A methionine on a loop of the target marked this site, with side chains from both helices of the starting binder gathered around it. Beside it lay an accessible β-strand and a helix bearing both nonpolar and charged residues. The target was an Lrp/AsnC family transcriptional regulator from Vannielia litorea, possibly a single domain of it, and the binder was a 90-residue minibinder.

Target sequence: MSDSPKKAYPFDQVDRQILRALQRDASLSQRGLADAVGLSQSACWRRLTAMREAGVIAGQTIRLDPAAVGLGLTVFMMIRTRHHSAAWLALFRRTIGNIPNVIDFYRIAGDYDYMFKVVAEDMNDFDRVYRQIIDKVELDAVTSYITMEAIADHRDLPI

Starting binder: HDFGLRFRLSLVSIKNNNGNRIFMLKFERPRDPKKKRTAEEERKRQQLLKELDKLLKKYKKPLEAGEDVEEVYKKMEKELEKIERKIFGR

Computed backbone of the complex, before any changes:
């Protein structure tokens, strides 16, 4: 991905108000959103369309409460590997990408190379996920941090 | 055989920015994933997982209710040490 767009979208204050309102409640009707930001429906819709076409709005989904759907355990896995080849990395990314319990996957700097956010039903379910990872990929170190409380997650972006 | 050396789970106590201790459960570095555990090792591992589930359920509620985090984690640490001694003899 060597040729990503270089120009930031030229947000004005009205655009920001629209995005803030949608981040708080994406179920707003077209009229409800326009009223919330003080625009006509057509003006609001044109701004939304432009932002969607520019890729500013990445998509629309629903948010689930993990505990309510039986995924009451969240674990952050910190990973170190001695392998750095492109082939190893491609296999690693593909393997992790095929494990639905890994809902966030980052390369990081420091003593560890990667971090996963894993959701699971309980410790036995987490152990199953852990085995899926370590059985397919050679790792130097794995440190898993069990969360006791999700004080805040998935907060709005501060625009 | 040395069942405990293949799988270790510990509560790690570290200080946060406010000087309060925080605790995390930490798995040991993976050993060769192709080596099979004995039936006894697997039994002890399953016992540990069950005890950890009980421990987590016991203390998540007090934390969510706003009990003193340091006191809750001190109790958790003591109980985890007892669980490890009971299962692995250390």

All structures and changes in binding were computed, and none was checked by experiment. Each candidate carried binder mutations made on the reference, meaning the best design up to that point.

## Candidate 1: positions 46 and 53

With Gln46Glu/Asp53Asn, the binder was predicted to grip more tightly, and it became the reference. In its first helix, Asp53 had sat near the like charge of target Asp122. Neutral Asn53 kept a hydrogen bond to the backbone of target Met123, and both new residues hydrogen-bonded to target Asn124. Relief of repulsion plausibly helped, though neither mutation was tested alone.

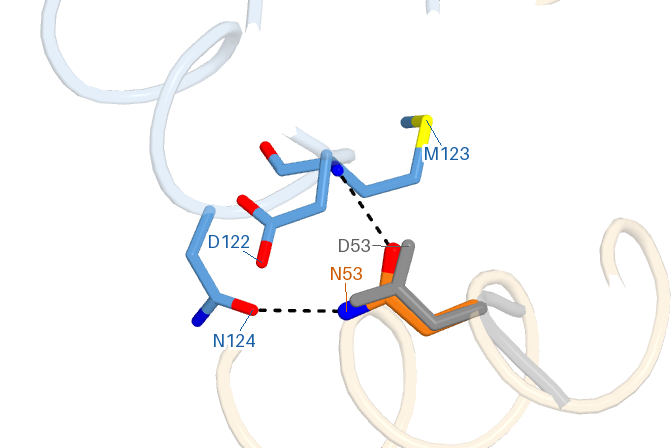
Asp53Asn, with the old side chain gray, the new one orange, and target Asp122, Met123 and Asn124 blue. Here and below, any dashes link polar atoms that lie close in one sampled model; the text follows the consensus of the predictions, so the two can differ.

## Candidate 2: positions 25 and 45

For Leu25Phe/Arg45Thr, predicted binding strength persisted, and the reference stayed. On the binder's second strand, Phe25 kept the backbone hydrogen bond to target Ile146 but leaned on target Met148 instead. In the first helix, Thr45 gave up both a salt bridge to target Asp127 and a repulsion from target Arg131, effects that may have cancelled.

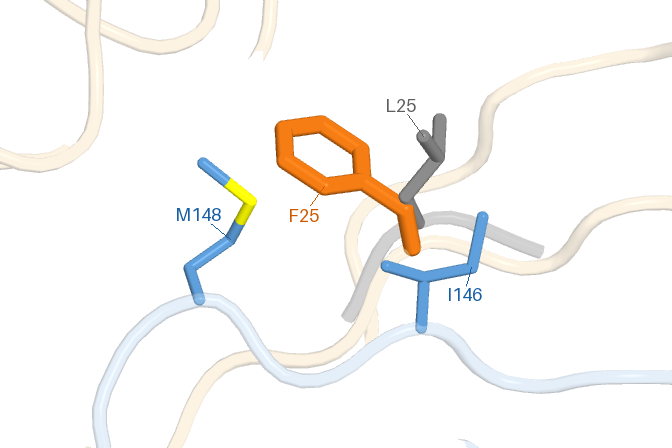
Leu25Phe beside target Ile146 and Met148.

## Candidate 3: positions 25 and 31

Leu25Gly/Arg31Gln was a predicted setback and was dropped. Loop residue 31 still touched target Ile134, but Gly25 lost both the packing and the backbone bond with target Ile146. Flexible glycine may have loosened the pairing of the strands.

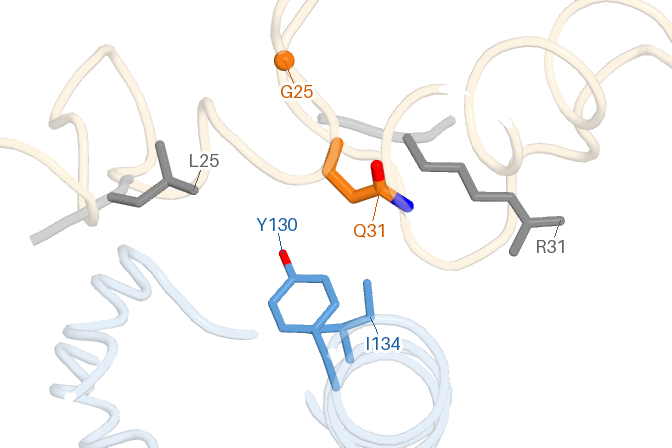
Leu25Gly/Arg31Gln near target Tyr130 and Ile134, with the old binder overlaid on the new pose.

## Candidate 4: positions 53 and 63

Once Asn53Tyr/Leu63Asn was made, the expected grip was far looser. The binder could not be placed reliably, so its new contacts were unknown. Bulky tyrosine may not have fitted where Asn53 bonded to target Met123 and Asn124, while polar Asn63, later in the same helix, may have suited target Met148 less than leucine had.

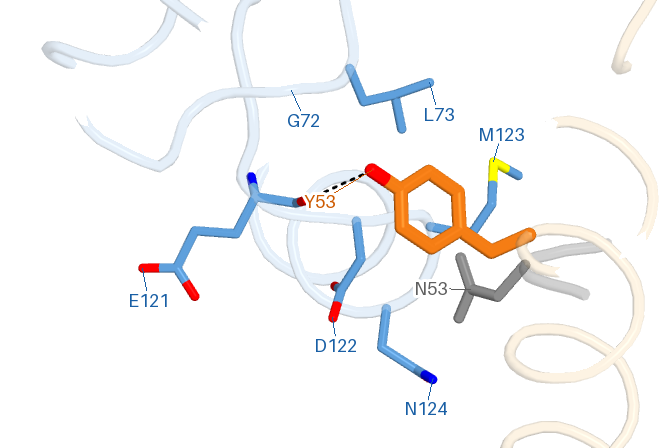
Asn53Tyr among target Leu73, Asp122, Met123 and Asn124.

## Candidate 5: positions 24 and 26

For Met24Phe/Lys26Tyr, computed binding held steady, and neither mutation was kept. On the second strand, Phe24 retained target Tyr145 and added Thr143, while Tyr26 kept target Thr143 and traded Tyr145 for Val142. The rings seemed merely to redistribute the packing.

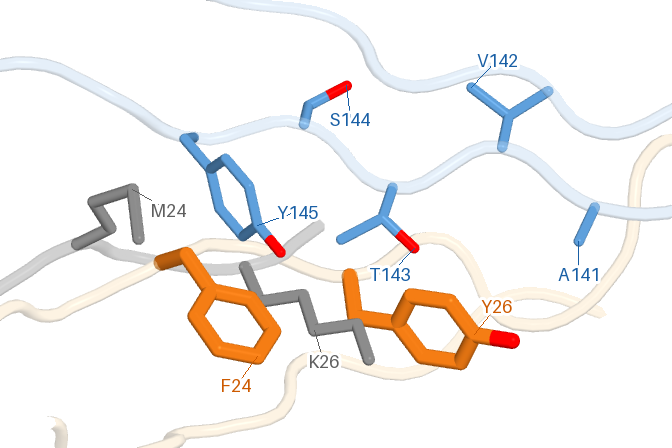
Met24Phe/Lys26Tyr along target Ala141 to Tyr145, with the old binder overlaid on the new pose.

## Candidate 6: position 46

Glu46Arg was predicted to be a wash, so Glu46 remained. Arginine lost the hydrogen bond to target Asn124 and found no lasting partner. That bond thus looked dispensable, making Asn53 the likelier source of the first candidate's gain.

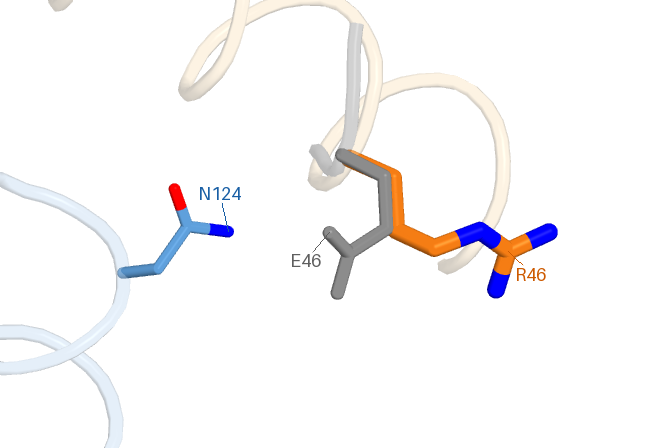
Glu46Arg near target Asn124.

## Candidate 7: position 29

With Arg29His, the modelled grip became far tighter, and this design became the reference. Arg29, in the loop after the second strand, had formed a salt bridge with target Asp127. Histidine instead nestled against target Phe126, Tyr130, Val142 and Thr143, hydrogen-bonded to Ser144 and paired its backbone with Val142. A compact ring with polar nitrogens apparently suited this niche between the target's helix and strand.

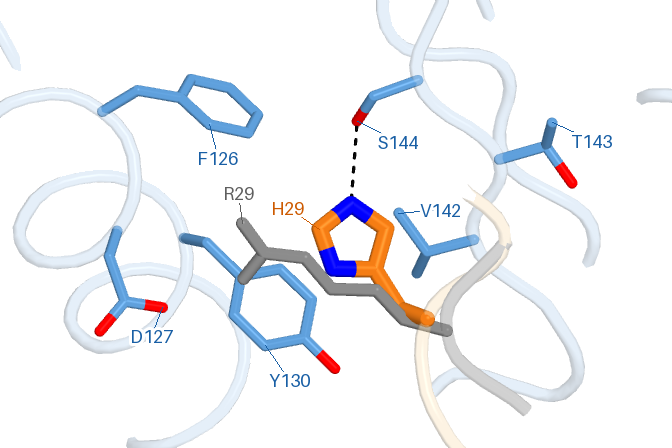
Arg29His among target Phe126, Asp127, Tyr130, Val142, Thr143 and Ser144.

## Candidate 8: positions 30 and 31

For Pro30Gly/Arg31Leu, predicted affinity was little changed, and the reference stood. Pro30 had only grazed target Tyr130, so glycine had little to lose. Its loop neighbour Leu31 shed a salt bridge to target Asp140 along with a repulsion from target Arg82, perhaps an even trade.

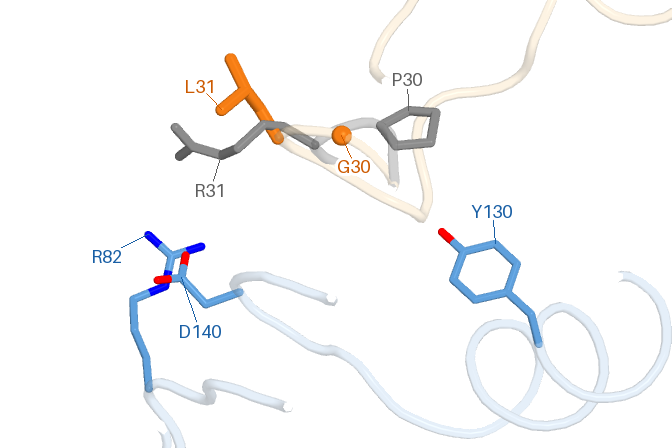
Pro30Gly/Arg31Leu near target Arg82, Tyr130 and Asp140.

## Candidate 9: position 63

Leu63Met was computed to be a setback. Leucine had rested against target Met148, whereas methionine only brushed target Glu149. This lone mutation suggested that the position needed leucine's branched shape as well as its nonpolar character.

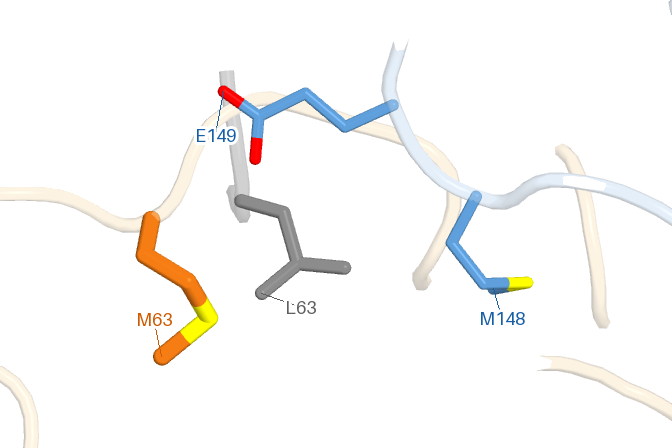
Leu63Met beside target Met148 and Glu149.

## Candidate 10: positions 27 and 56

After Phe27Tyr/Leu56Phe, the binder was expected to hold far more loosely. Strand residue 27 kept its backbone bond to target Ser144 but shifted from Met123 to Ile146. In the first helix, Phe56 touched target Met123, Ile146 and Met148, as leucine had. Elsewhere, binder Arg31 lost its salt bridge. The larger side chains may have crowded the nonpolar patch, but the contacts did not single out either.

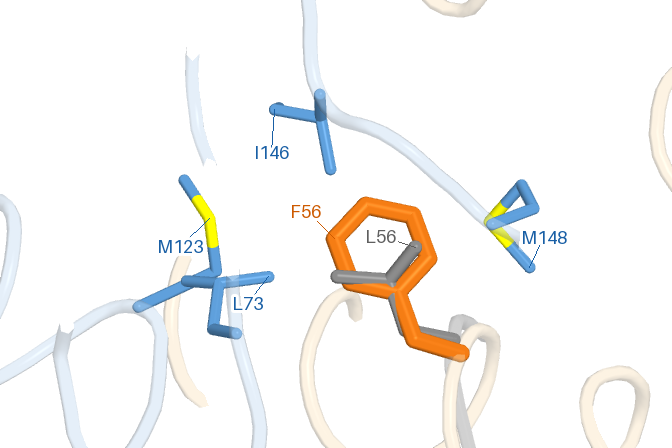
Leu56Phe against target Leu73, Met123, Ile146 and Met148.

## Candidate 11: positions 53 and 56

For Asn53Asp/Leu56Met, predicted binding strength shrank. Met56 kept leucine's partners and added target Leu73. Asp53 lost the bond to target Asn124 and again placed a negative charge by target Asp122. This agreed with the first candidate, although Met56 could have shared the blame.

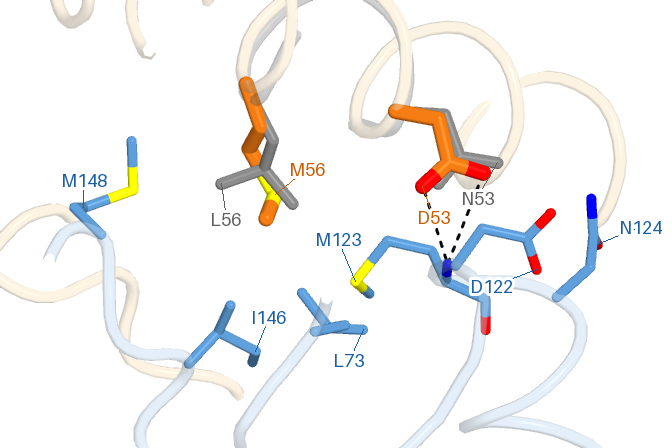
Asn53Asp/Leu56Met with target Leu73, Asp122, Met123, Asn124, Ile146 and Met148.

## Candidate 12: positions 45 and 53

Arg45Glu/Asn53Leu was predicted to be a large setback, and no trustworthy binding arrangement emerged. Leucine's side chain could not replace Asn53's hydrogen bonds, and Glu45 might have repelled target Asp127, but both explanations remained conjecture.

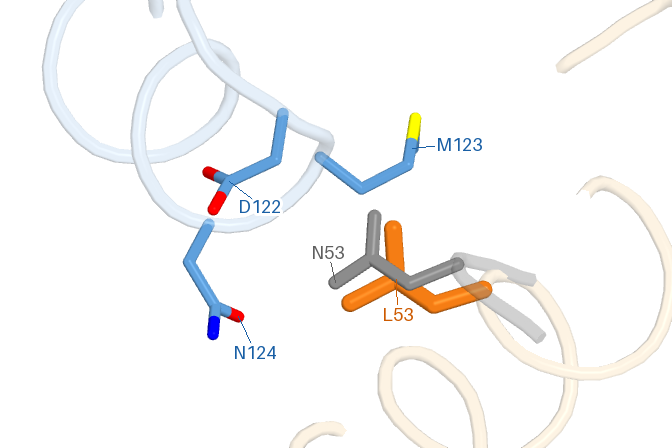
Asn53Leu beside target Asp122, Met123 and Asn124.

## Candidate 13: position 33

With Pro33Ile, the modelled grip was about as tight as the reference's, and proline stayed. Isoleucine preserved this loop's contact with target Ile134 and also reached Leu139, a reminder that extra contact need not bring a gain.

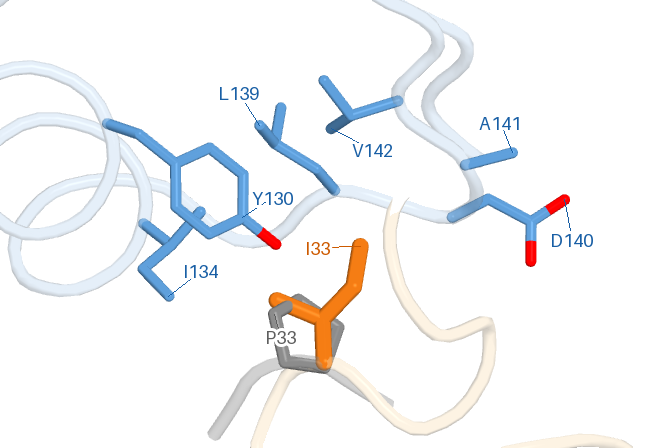
Pro33Ile near target Tyr130, Ile134 and Leu139 to Val142.

## Candidate 14: positions 29 and 45

For His29Asp/Arg45Tyr, computed binding strength fell sharply. Asp29 kept the backbone bond to target Val142 and hydrogen-bonded to Tyr130, but lost Phe126, Thr143 and Ser144. Tyr45 replaced the salt bridge to target Asp127 with a hydrogen bond and packing. Swapping a ring for a charge in the aromatic niche was a plausible cause, though not an isolated one.

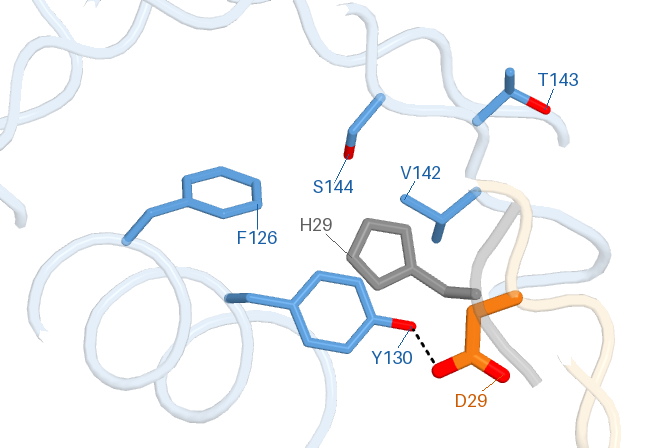
His29Asp among target Phe126, Tyr130, Val142, Thr143 and Ser144.

## Candidate 15: positions 7 and 45

Phe7Tyr/Arg45Val was a predicted improvement and became the reference. Loop residue 7 had no stable target contact in either form. Val45 escaped the repulsion from target Arg131 and only skimmed Asp127, while binder Asp32 gained a salt bridge to target Arg82. Thr45 had removed the same repulsion without a net gain, so the contacts explained this result only partly.

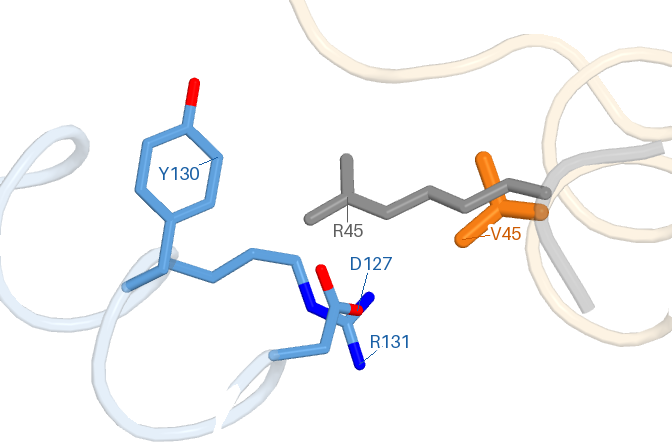
Arg45Val near target Asp127, Tyr130 and Arg131.

## Candidate 16: positions 26 and 45

Once Lys26Met/Val45His was made, the predicted grip loosened. Met26 lay on target Thr143 and Tyr145 as lysine had, and His45 hydrogen-bonded to target Asp127. The cost may have been indirect, since binder Asp32 lost its salt bridge to target Arg82 and its backbone bond to target Asp140.

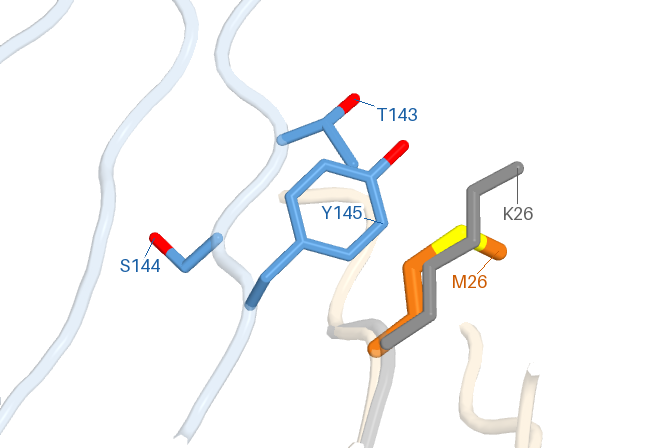
Lys26Met over target Thr143, Ser144 and Tyr145.

## Candidate 17: positions 20 and 27

For Asn20Arg/Phe27Met, predicted binding strength grew, and both second-strand mutations were kept. Asn20 had lacked a steady partner, whereas Arg20 formed a salt bridge with target Glu149. Flexible Met27 preserved the backbone bond to target Ser144 and settled against Ile146. Either mutation could have supplied the gain.

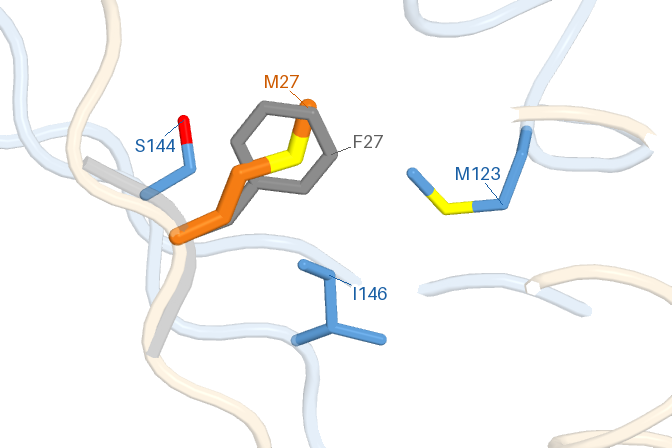
Phe27Met with target Met123, Ser144 and Ile146.

## What the predictions favored

Candidate 17 was the best design overall, predicted to bind far better than the start. It carried Phe7Tyr/Asn20Arg/Phe27Met/Arg29His/Arg45Val/Gln46Glu/Asp53Asn.

Final binder: HDFGLRYRLSLVSIKNNNGRRIFMLKMEHPRDPKKKRTAEEERKVEQLLKELNKLLKKYKKPLEAGEDVEEVYKKMEKELEKIERKIFGR

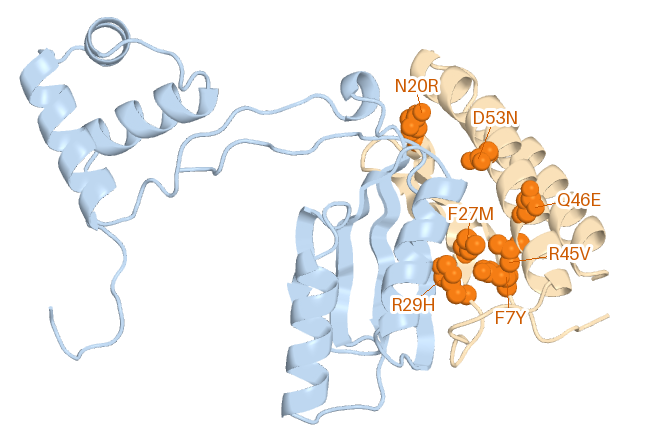
The final complex, with the target pale blue, the binder pale orange and the side chains that differ from the start as orange spheres.

The predictions favored a binder whose backbone at positions 25, 27 and 29 paired with target Ile146, Ser144 and Val142. The clearest side-chain preference was for histidine at 29, a small polar ring beside target Phe126 and Tyr130. Along the binder's first helix, leucines at 49, 52, 56 and 63 covered the patch around target Met123 and Met148, and a neutral, hydrogen-bonding asparagine suited 53. Arginine at 20, methionine at 27 and valine at 45 were also favored, though only on evidence from paired mutations.

The predictions argued against methionine at binder position 63. Less certainly, because each came with another mutation, they also disfavored glycine at 25, aspartate at 29, an acidic or bulky residue at 53, and larger aromatics at 27 and 56 together.